Nanobody against a LuxR-type HTH protein from Rhodobacterales: interface swaps

The target was an HTH luxR-type domain-containing protein from Rhodobacterales, and the sequence below may be one domain of it. LuxR-type domains are DNA-binding modules common in bacterial transcription regulators. The binder was a nanobody, numbered here sequentially along the chain rather than by an antibody scheme. Structures and effects alike were computed, not measured: they are likely, but nobody has verified them.

Target sequence: MVAAPQVITDDLPADTQSVTFEKVNAGMTVLRRLETGPLPDVMLLDFDFPGFTGLKGIQTVRALLGTRPLGAVVPGAPLELARRLLAVGADAVLPVATPGVALRAAVSLLAAGQRFVIVAPTARPEGHSAAEPLSERELQVLEGICDGLQNKEIAHAFHVQEVTVKMHVRAIIRKLGARNRTQAAMIARDLGIV

Starting nanobody: QVQLVESGGGLVQAGGSLRLSCAASGSISSIQLVGWYRQAPGKERELVAAIVIDNGSTYYADSVKGRFTISRDNAKNTVYLQMNSLKPEDTAVYYCAAYDFARPADYWGQGTQVTVSS

Backbone model:
Amino acid sequence: MVAAPQVITDDLPADTQSVTFEKVNAGMTVLRRLETGPLPDVMLLDFDFPGFTGLKGIQTVRALLGTRPLGAVVPGAPLELARRLLAVGADAVLPVATPGVALRAAVSLLAAGQRFVIVAPTARPEGHSAAEPLSERELQVLEGICDGLQNKEIAHAFHVQEVTVKMHVRAIIRKLGARNRTQAAMIARDLGIV
Amino acid sequence: QVQLVESGGGLVQAGGSLRLSCAASGSISSIQLVGWYRQAPGKERELVAAIVIDNGSTYYADSVKGRFTISRDNAKNTVYLQMNSLKPEDTAVYYCAAYDFARPADYWGQGTQVTVSS
């Protein structure tokens, strides 16, 4: 079963003798199928799928799917997001724009009981390898950003200079693959980091 | 862009062995999944084996499980398919495919012919 937006469901591989693809684009259909069965042998769930969004969506589907293979499909996957998706019950992490041929290979790996992460480099411009973990101070600064604090307010709260906070904000933006401070806050909330 | 060059195909007697190579060049840093496919005359192209570059996880079609081994050499940017105990049914053109997930596209080699005589 592939629970995904229209774009990814239009790229589904053709059926084969050993694999049948079933696409679902409605949250109520997913819920009915998972509650009343029969359960799919393998499931892919888009991170933005209506009614099952985000990390909570993956947790909910894992609870209903039992031990059956579950892949998360995400719009690009910083290493931290991938780790959290695996922690909440995904067996694999795939990018949104997975070509139909690559999707067949990934489903075959999942059905074989393999666990894996296929991380697209961030859609952000160059220079960033796999995302570094945020430091404890960077997480604290990020929390202040998500609370709407200005750099000077964050600096005051931590008894540091504003220039020190600016350095942490730049590192956070880079590590989250964000374009700016505002997007970093959005990414942090979407990932459940803060 | 990504370019793939297959090599190692040829004619072999049943029970014999071949090792296919898929050498990748170009903008390959975002290639994380490689598959070997085959197409016999009059048949659909089928996935034979796949490997995840980062962690080495593998898949094998039931028809080749126990006989074929996919492996990687990341230093050489090369993926191998060791084919043992070859059967006439393994006769096909073998293609490697690499998946670029940063610029979502699949890349294909031109294929290498494997012919297994009885």

In the starting model, the nanobody sat on a target helix running from about Val101 to Ala112 and on the loops at either side, Val96 to Pro99 and Gln114 to Pro121. CDR2 covered the far end of the helix: binder Val52 lay against target Leu109 and Phe116, Tyr59 rested on Ser108 and Leu109, and the side chains of Asn55 and Ser57 hydrogen-bonded around Gln114 and Arg115. CDR3 covered the near end, with binder Tyr99 on target Val101 and Ala102, Phe101 among Pro95, Thr98, Ala102 and Ile118, and Pro104 on Ala97. From CDR1, Gln32 hydrogen-bonded to the backbone of Val119 and Leu33 touched Ile118. Framework residues Tyr37, Leu47 and Trp108 added contacts to Val101 and Ala105. Each mutant below was built on the baseline, meaning the best design so far.

1. With p.Ser57Thr in place, the target was predicted to be engaged far worse than by the baseline, which stayed as it was. Ser57, in CDR2, had touched target Gln114 and hydrogen-bonded both to it and to the backbone of Arg115. The model could not place the mutant reliably, so there were no new contacts to read. Threonine keeps the hydroxyl and adds a methyl group, so the extra bulk may have been the problem, though that is an inference.

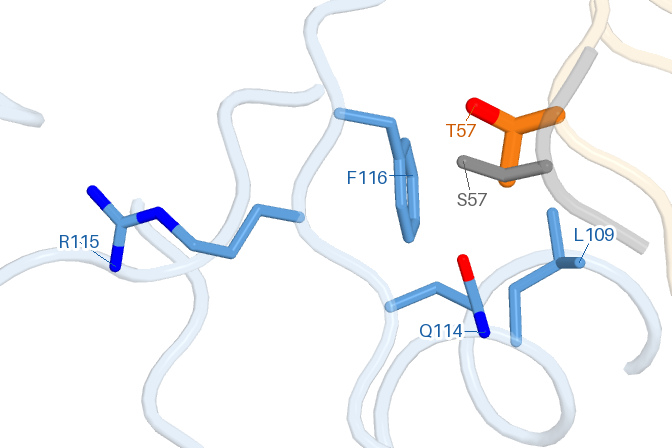
Close-up of p.Ser57Thr, old side chain gray and new one orange, with target Leu109, Gln114, Arg115 and Phe116 in blue. The close-ups each come from a single predicted structure, whose polar contacts are dashed; some don't hold up in repeat predictions, and the text doesn't count them.

2. Under p.Tyr59Thr, binding to the target was predicted to be better, and the swap was carried into the baseline. Tyr59, in CDR2, had only rested on target Ser108 and Leu109. Thr59 kept both contacts and added side-chain hydrogen bonds to Ser108 and its backbone. Elsewhere, binder Leu33 gained Ala102 and Ala105, and the backbone of Thr58 bonded to Gln114, while Tyr99 let go of Val101 and Phe101 of Ala102. A small side chain with a hydroxyl probably suited the polar Ser108 better than a large ring did.

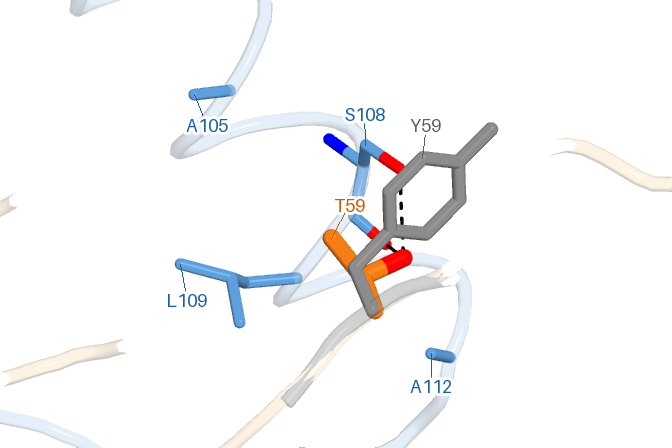
Close-up of p.Tyr59Thr, with target Ala105, Ser108, Leu109 and Ala112 drawn.

3. The consequence of p.Gln32Asp plus p.Ala102Gly for complex formation with the target was a large predicted loss, and neither swap was kept. Gln32, in CDR1, had lain against target Ile118 and Val119 and hydrogen-bonded to the backbone of Val119. The binder's Ala102, in CDR3, had touched target Pro121. The pair left no dependable model of the complex. Aspartate brings a negative charge and a shorter side chain, which may have hurt, but the two swaps came together and the blame cannot be divided.

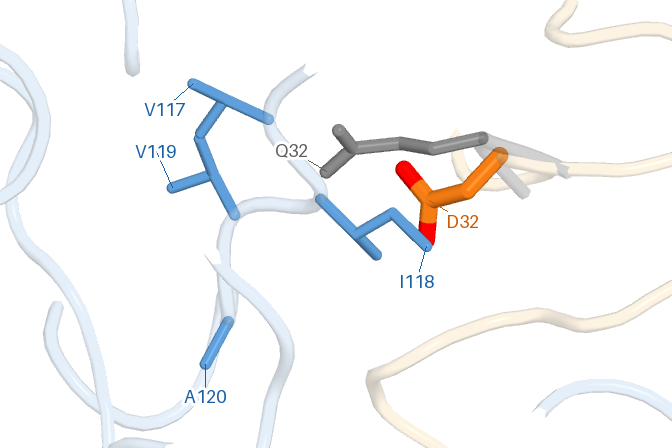
Close-up of p.Gln32Asp, with target Val117, Ile118, Val119 and Ala120 drawn.

4. In our computational screen, p.Gln32Phe was predicted to weaken binding, and the baseline was unchanged. Phe32 still lay against target Ile118, but the contact with Val119 and the hydrogen bond to its backbone were gone. Binder Phe101 picked up Pro121 in exchange. Phenylalanine has no polar group in its side chain, so the lost bond is a plausible reason for the drop.

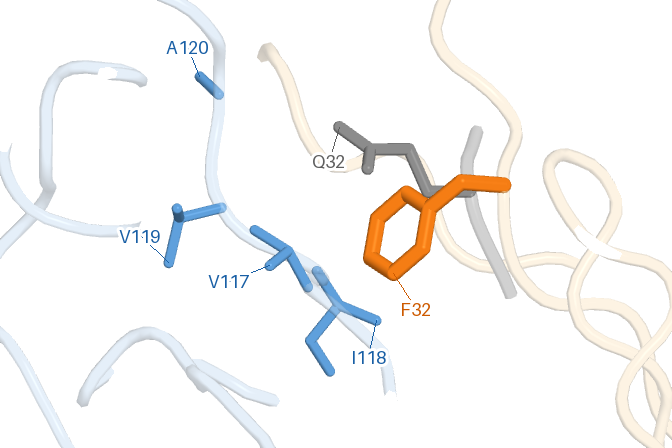
Close-up of p.Gln32Phe, with target Val117, Ile118, Val119 and Ala120 drawn.

5. p.Thr59Ile was likely a severe setback, according to the model, and Thr59 stayed in the baseline. That threonine had hydrogen-bonded to target Ser108 and its backbone while also touching Leu109. No reliable arrangement came out for the isoleucine mutant. Isoleucine is also branched, but it has no hydroxyl, which suggests that polarity mattered here and that greasy bulk could not stand in for it.

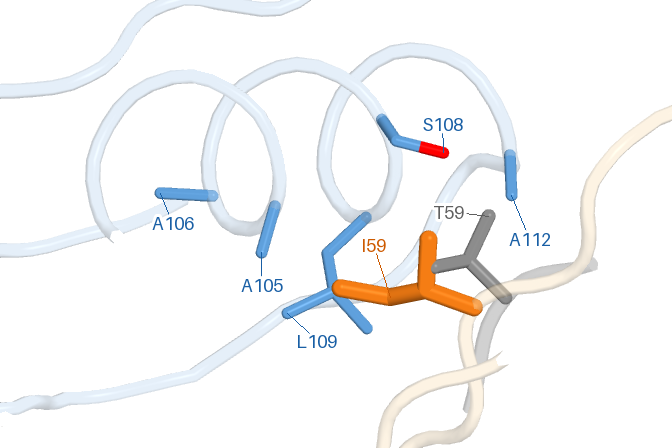
Close-up of p.Thr59Ile, laid onto the earlier design's pose, with target Ala105, Ala106, Ser108, Leu109 and Ala112 drawn.

6. After p.Ala50Pro, the affinity for the target was predicted to be about the same, and the swap was not adopted. Ala50, in CDR2, had only grazed target Ala105 and Leu109, whereas Pro50 rested firmly on both. Against that, Val52 lost Leu109, and Thr59 gave up its hydrogen bonds to Ser108 while gaining contact with Ala112. The gains and losses may have offset each other. The result also warns against treating the Thr59 bonds as indispensable.

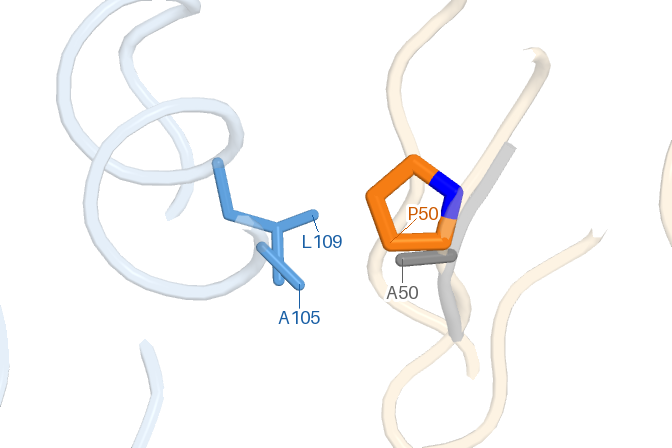
Close-up of p.Ala50Pro, with target Ala105 and Leu109 drawn.

7. With p.Asn55Trp in place, the target was predicted to be engaged about as well as by the baseline, which was kept. Asn55, in CDR2, had hydrogen-bonded to the backbone of target Arg115. Trp55 lost that bond and spread over Leu86, Arg115, Phe116 and Val117. Further off, Tyr37 dropped its bond to the backbone of Val101, Tyr99 left Thr98, and Phe101 regained Ala102. Broad aromatic contact probably made up for the missing polar one.

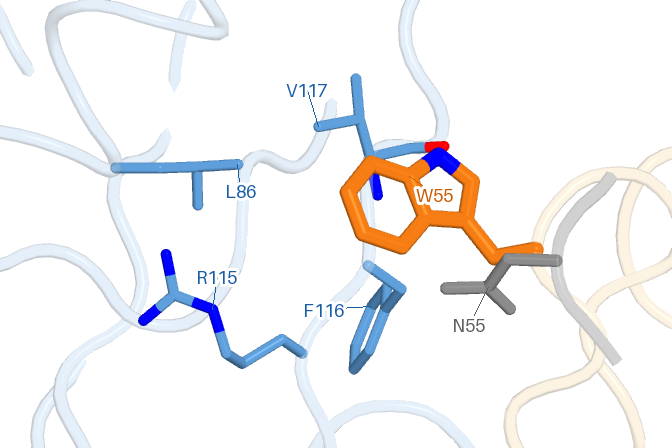
Close-up of p.Asn55Trp, with target Leu86, Arg115, Phe116 and Val117 drawn.

8. Under p.Tyr99Trp, binding to the target was predicted to be essentially unaffected, and Tyr99 remained in the baseline. At this stage Tyr99, in CDR3, touched target Thr98, Pro99 and Ala102 and hydrogen-bonded to the backbone of Ala97. Trp99 held on to Pro99 and Ala102 but lost Thr98 and the bond, and Leu33 also left Ala105. One aromatic ring system had replaced another, which may be why so little changed.

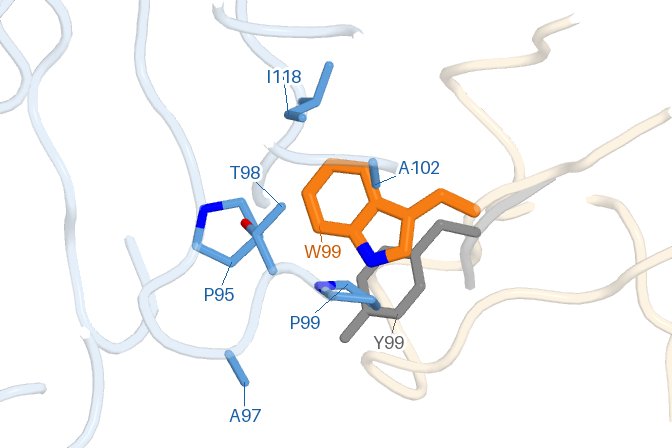
Close-up of p.Tyr99Trp, with target Pro95, Ala97, Thr98, Pro99, Ala102 and Ile118 drawn.

9. The consequence of p.Asn55His for complex formation with the target was a predicted loss, and Asn55 stayed. His55 exchanged the bond to the backbone of target Arg115 for one to the backbone of Val117, and it also touched Phe116. The backbone bond from binder Thr58 to Gln114 disappeared. That last loss may have contributed, since the tryptophan mutant at the same position had not suffered it, but the contacts do not settle the matter.

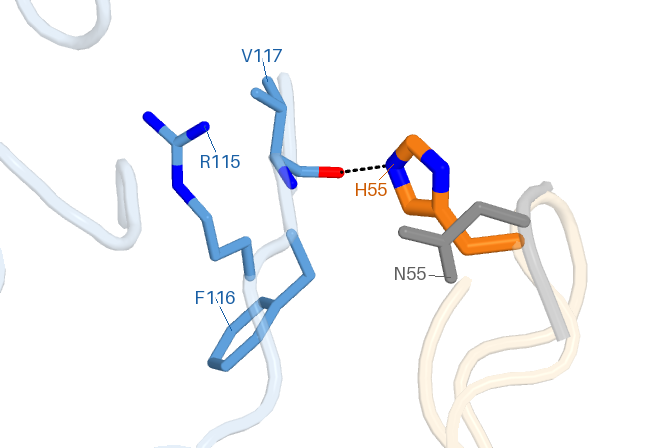
Close-up of p.Asn55His, with target Arg115, Phe116 and Val117 drawn.

10. In our computational screen, p.Tyr99Glu was predicted to weaken binding severely, and the baseline did not move. The tyrosine had been touching target Thr98, Pro99 and Ala102, with a hydrogen bond to the backbone of Ala97. No trustworthy complex was obtained with glutamate. Replacing an aromatic ring with a negative charge beside proline and alanine was probably unfavorable.

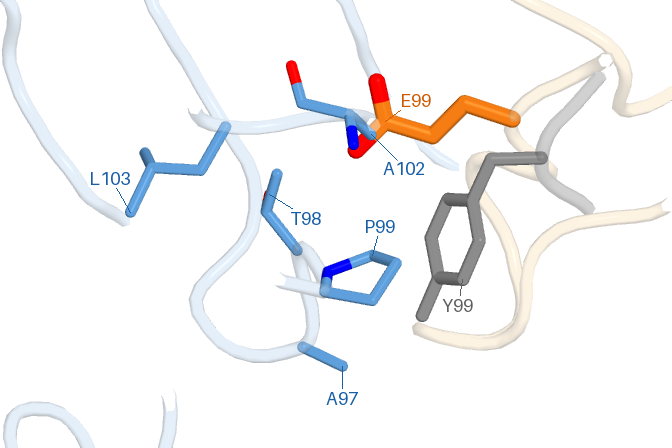
Close-up of p.Tyr99Glu, laid onto the earlier design's pose, with target Ala97, Thr98, Pro99, Ala102 and Leu103 drawn.

11. p.Phe101Val was likely an improvement, according to the model, and it joined the baseline. Phe101, in CDR3, had touched target Pro95, Ile118 and Ala120. Val101 kept the last two and let go of Pro95. Next to it, Tyr99 gained Ile118 but lost its hydrogen bond to the backbone of Ala97. The smaller side chain may have made room for Tyr99 to settle against Ile118, a gain that seemingly outweighed the lost bond.

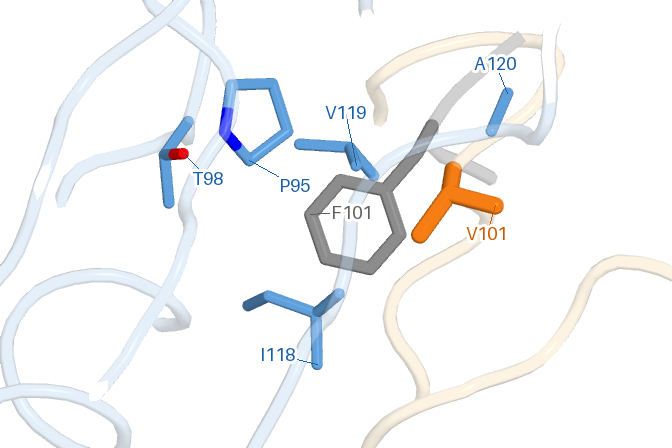
Close-up of p.Phe101Val, with target Pro95, Thr98, Ile118, Val119 and Ala120 drawn.

12. After p.Tyr99Arg, the affinity for the target was predicted to be far lower, and the swap was dropped. In the new baseline Tyr99 touched target Pro95, Thr98, Pro99, Ala102 and Ile118, a mostly nonpolar set. The arginine mutant gave no arrangement worth trusting. Arginine is long and positively charged, and glutamate, with the opposite charge, had fared just as badly, so charge of either sign seems unwelcome here.

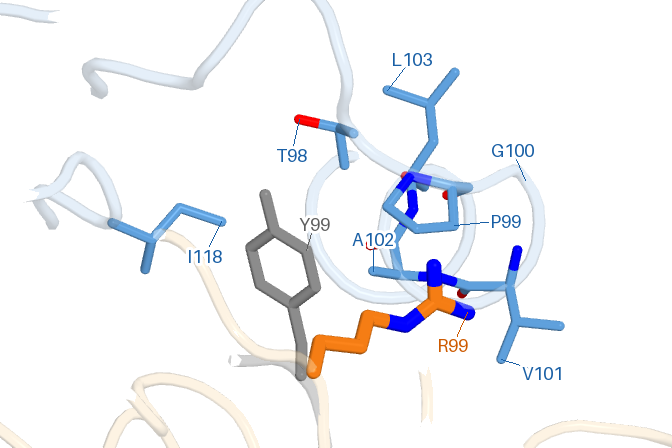
Close-up of p.Tyr99Arg, laid onto the earlier design's pose, with target Thr98, Pro99, Gly100, Val101, Ala102, Leu103 and Ile118 drawn.

13. With p.Thr59Asn in place, the target was predicted to be engaged worse than by the baseline, which kept its threonine. Asn59 retained the hydrogen bonds to target Ser108 and its backbone, stayed on Leu109 and added Ala112. Binder Ala50 gained Leu109, and Asp106 gained a bond to the backbone of the target's Ala102. On paper nothing was lost, so the contacts do not explain this drop.

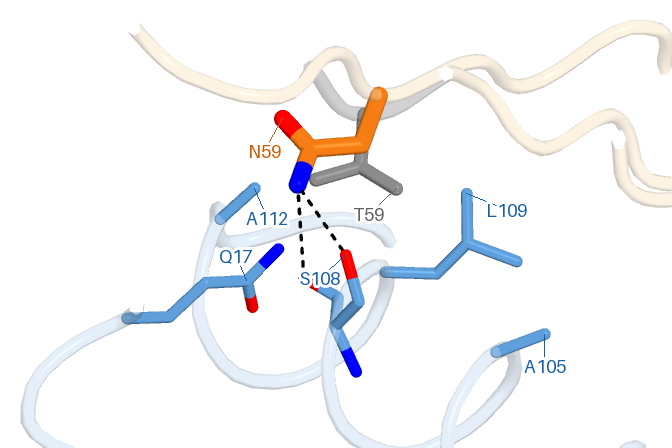
Close-up of p.Thr59Asn, with target Gln17, Ala105, Ser108, Leu109 and Ala112 drawn.

14. Under p.Thr59Ile plus p.Tyr99Lys, binding to the target was predicted to be far worse, and neither swap entered the baseline. The pair put at risk both the Thr59 bonds to target Ser108 and the Tyr99 contacts with Pro95, Thr98, Pro99, Ala102 and Ile118. Once more the model offered no dependable complex. Since p.Thr59Ile had already failed alone, this mutant cannot show how much harm the positively charged lysine did.

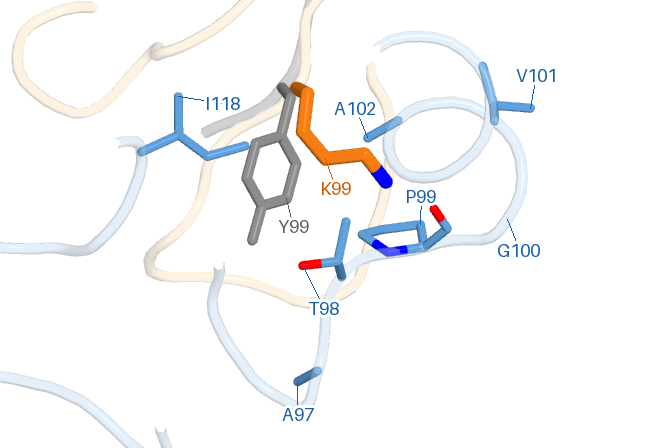
Close-up of p.Tyr99Lys, laid onto the earlier design's pose, with target Ala97, Thr98, Pro99, Gly100, Val101, Ala102 and Ile118 drawn.

15. The consequence of p.Tyr99Asn plus p.Pro104Leu for complex formation with the target was a large predicted loss, and the baseline held. Pro104, in CDR3, had touched target Ala97, close to where Tyr99 lay across Pro95, Pro99 and their neighbors. No new contacts could be read with confidence. Asparagine is small and polar and has no ring to cover those residues, which may have mattered, but this mutant alone could not separate it from Leu104.

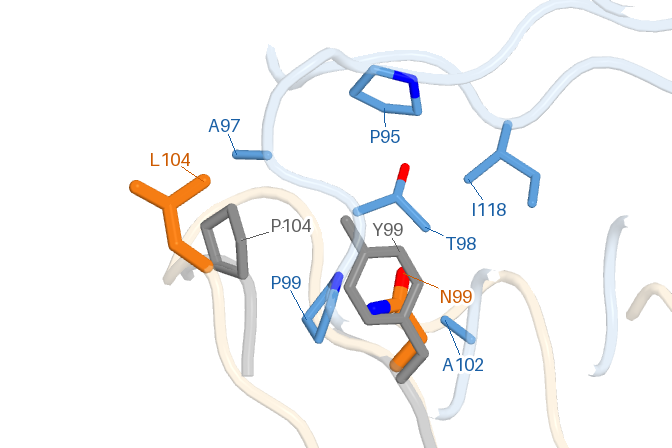
Close-up of p.Tyr99Asn and p.Pro104Leu, with target Pro95, Ala97, Thr98, Pro99, Ala102 and Ile118 drawn.

16. In our computational screen, p.Ala105Asp was predicted to leave binding about unchanged, and the swap was not taken up. The binder's Ala105, in CDR3, had only brushed target Pro99, and Asp105 did the same. With so little contact before or after, even a new negative charge probably had little to act on.

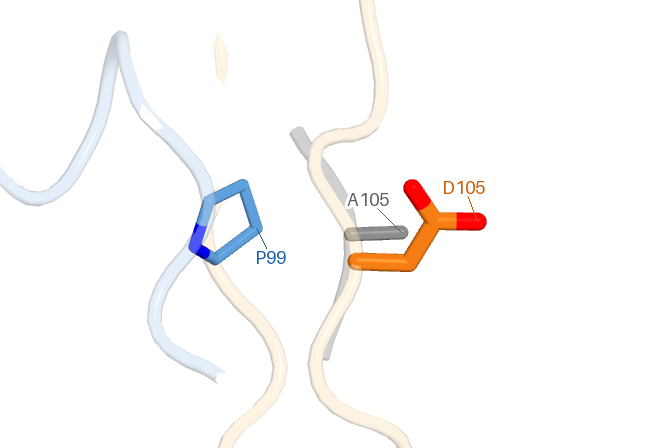
Close-up of p.Ala105Asp, with target Pro99 drawn.

17. p.Tyr99Phe plus p.Pro104Leu was likely an improvement, according to the model, and both swaps were carried into the baseline. Phe99 kept every target contact of Tyr99: Pro95, Thr98, Pro99, Ala102 and Ile118. Leu104 moved from Ala97 to Pro95. Phenylalanine lacks tyrosine's hydroxyl, which fits a mostly nonpolar surface, but the gain cannot be split between the two swaps. Leu104 was also present in the failed asparagine mutant, so the contrast between those two mutants comes down to position 99, where the ring was favored.

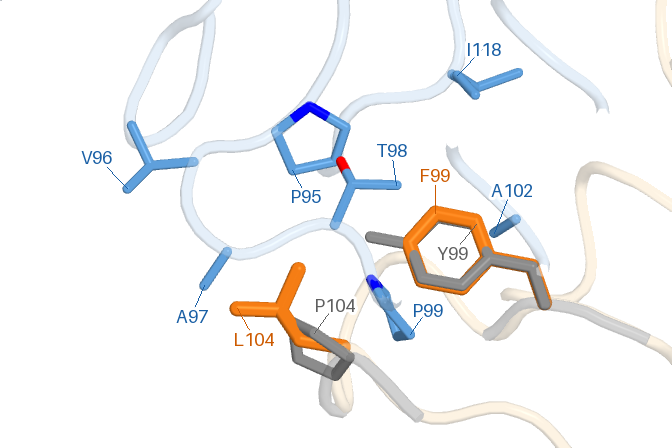
Close-up of p.Tyr99Phe and p.Pro104Leu, with target Pro95, Val96, Ala97, Thr98, Pro99, Ala102 and Ile118 drawn.

18. After p.Ile28Thr, the affinity for the target was predicted to be about the same, and Ile28 was retained. This CDR1 residue had no lasting contact with the target, and neither did its replacement. A swap from greasy to polar at a position away from the interface would be expected to change little.

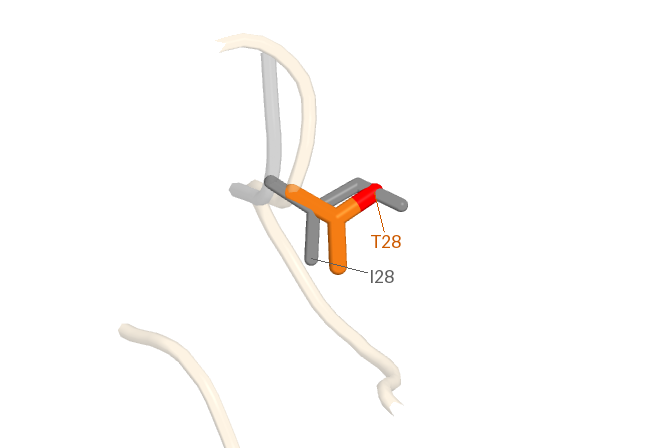
Close-up of p.Ile28Thr, old side chain gray and new one orange, with no target residue near enough to be drawn.

The best design overall was the mutant carrying p.Tyr59Thr, p.Phe101Val, p.Tyr99Phe and p.Pro104Leu together. It was predicted to bind far better than the starting nanobody, and its interface was modelled with confidence.

Final nanobody: QVQLVESGGGLVQAGGSLRLSCAASGSISSIQLVGWYRQAPGKERELVAAIVIDNGSTTYADSVKGRFTISRDNAKNTVYLQMNSLKPEDTAVYYCAAFDVARLADYWGQGTQVTVSS

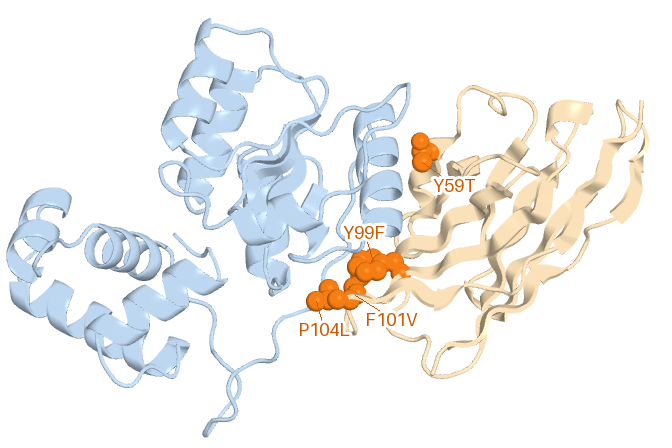
The whole final complex, target pale blue and binder pale orange, with the side chains at 59, 99, 101 and 104 that differ from the start as orange spheres.

What this target wants from a binder

The predictions favored a nonpolar CDR3 against target Pro95 to Ala102 and Ile118. Position 99 mattered most clearly. It wanted an aromatic side chain: tyrosine and tryptophan were about equal, and phenylalanine was part of a winning pair. Glutamate and arginine each failed alone, so charge is best avoided there. Asparagine and lysine failed only in company, which makes them weaker evidence. At 101, valine was preferred to phenylalanine. Leucine at 104 was acceptable beside Phe99, but it was never tried alone.

CDR2 had to satisfy the polar end of the helix. Position 59 favored threonine, small and with a hydroxyl, over tyrosine, asparagine and especially isoleucine. Its hydrogen bonds to target Ser108 are a likely part of the reason but not the whole of it, since asparagine kept them and did worse, while the proline mutant at 50 lost them at no predicted cost. Serine at 57 was best left alone, as even threonine was costly. At 55, asparagine and tryptophan looked equivalent and histidine looked worse.

In CDR1, glutamine at 32 was predicted to serve better than phenylalanine. Aspartate there failed only together with glycine at 102, so neither can be ruled out separately. The bond from Gln32 to the backbone of Val119 was absent from the final model, so it may matter less than it first appeared.

Positions 28 and 105, with little or no contact, offered little to gain from the swaps tried. Framework residues Tyr37, Leu47 and Trp108 touched Val101 and Ala105 in the final model but were never varied, so keeping them is a cautious choice, not a tested one.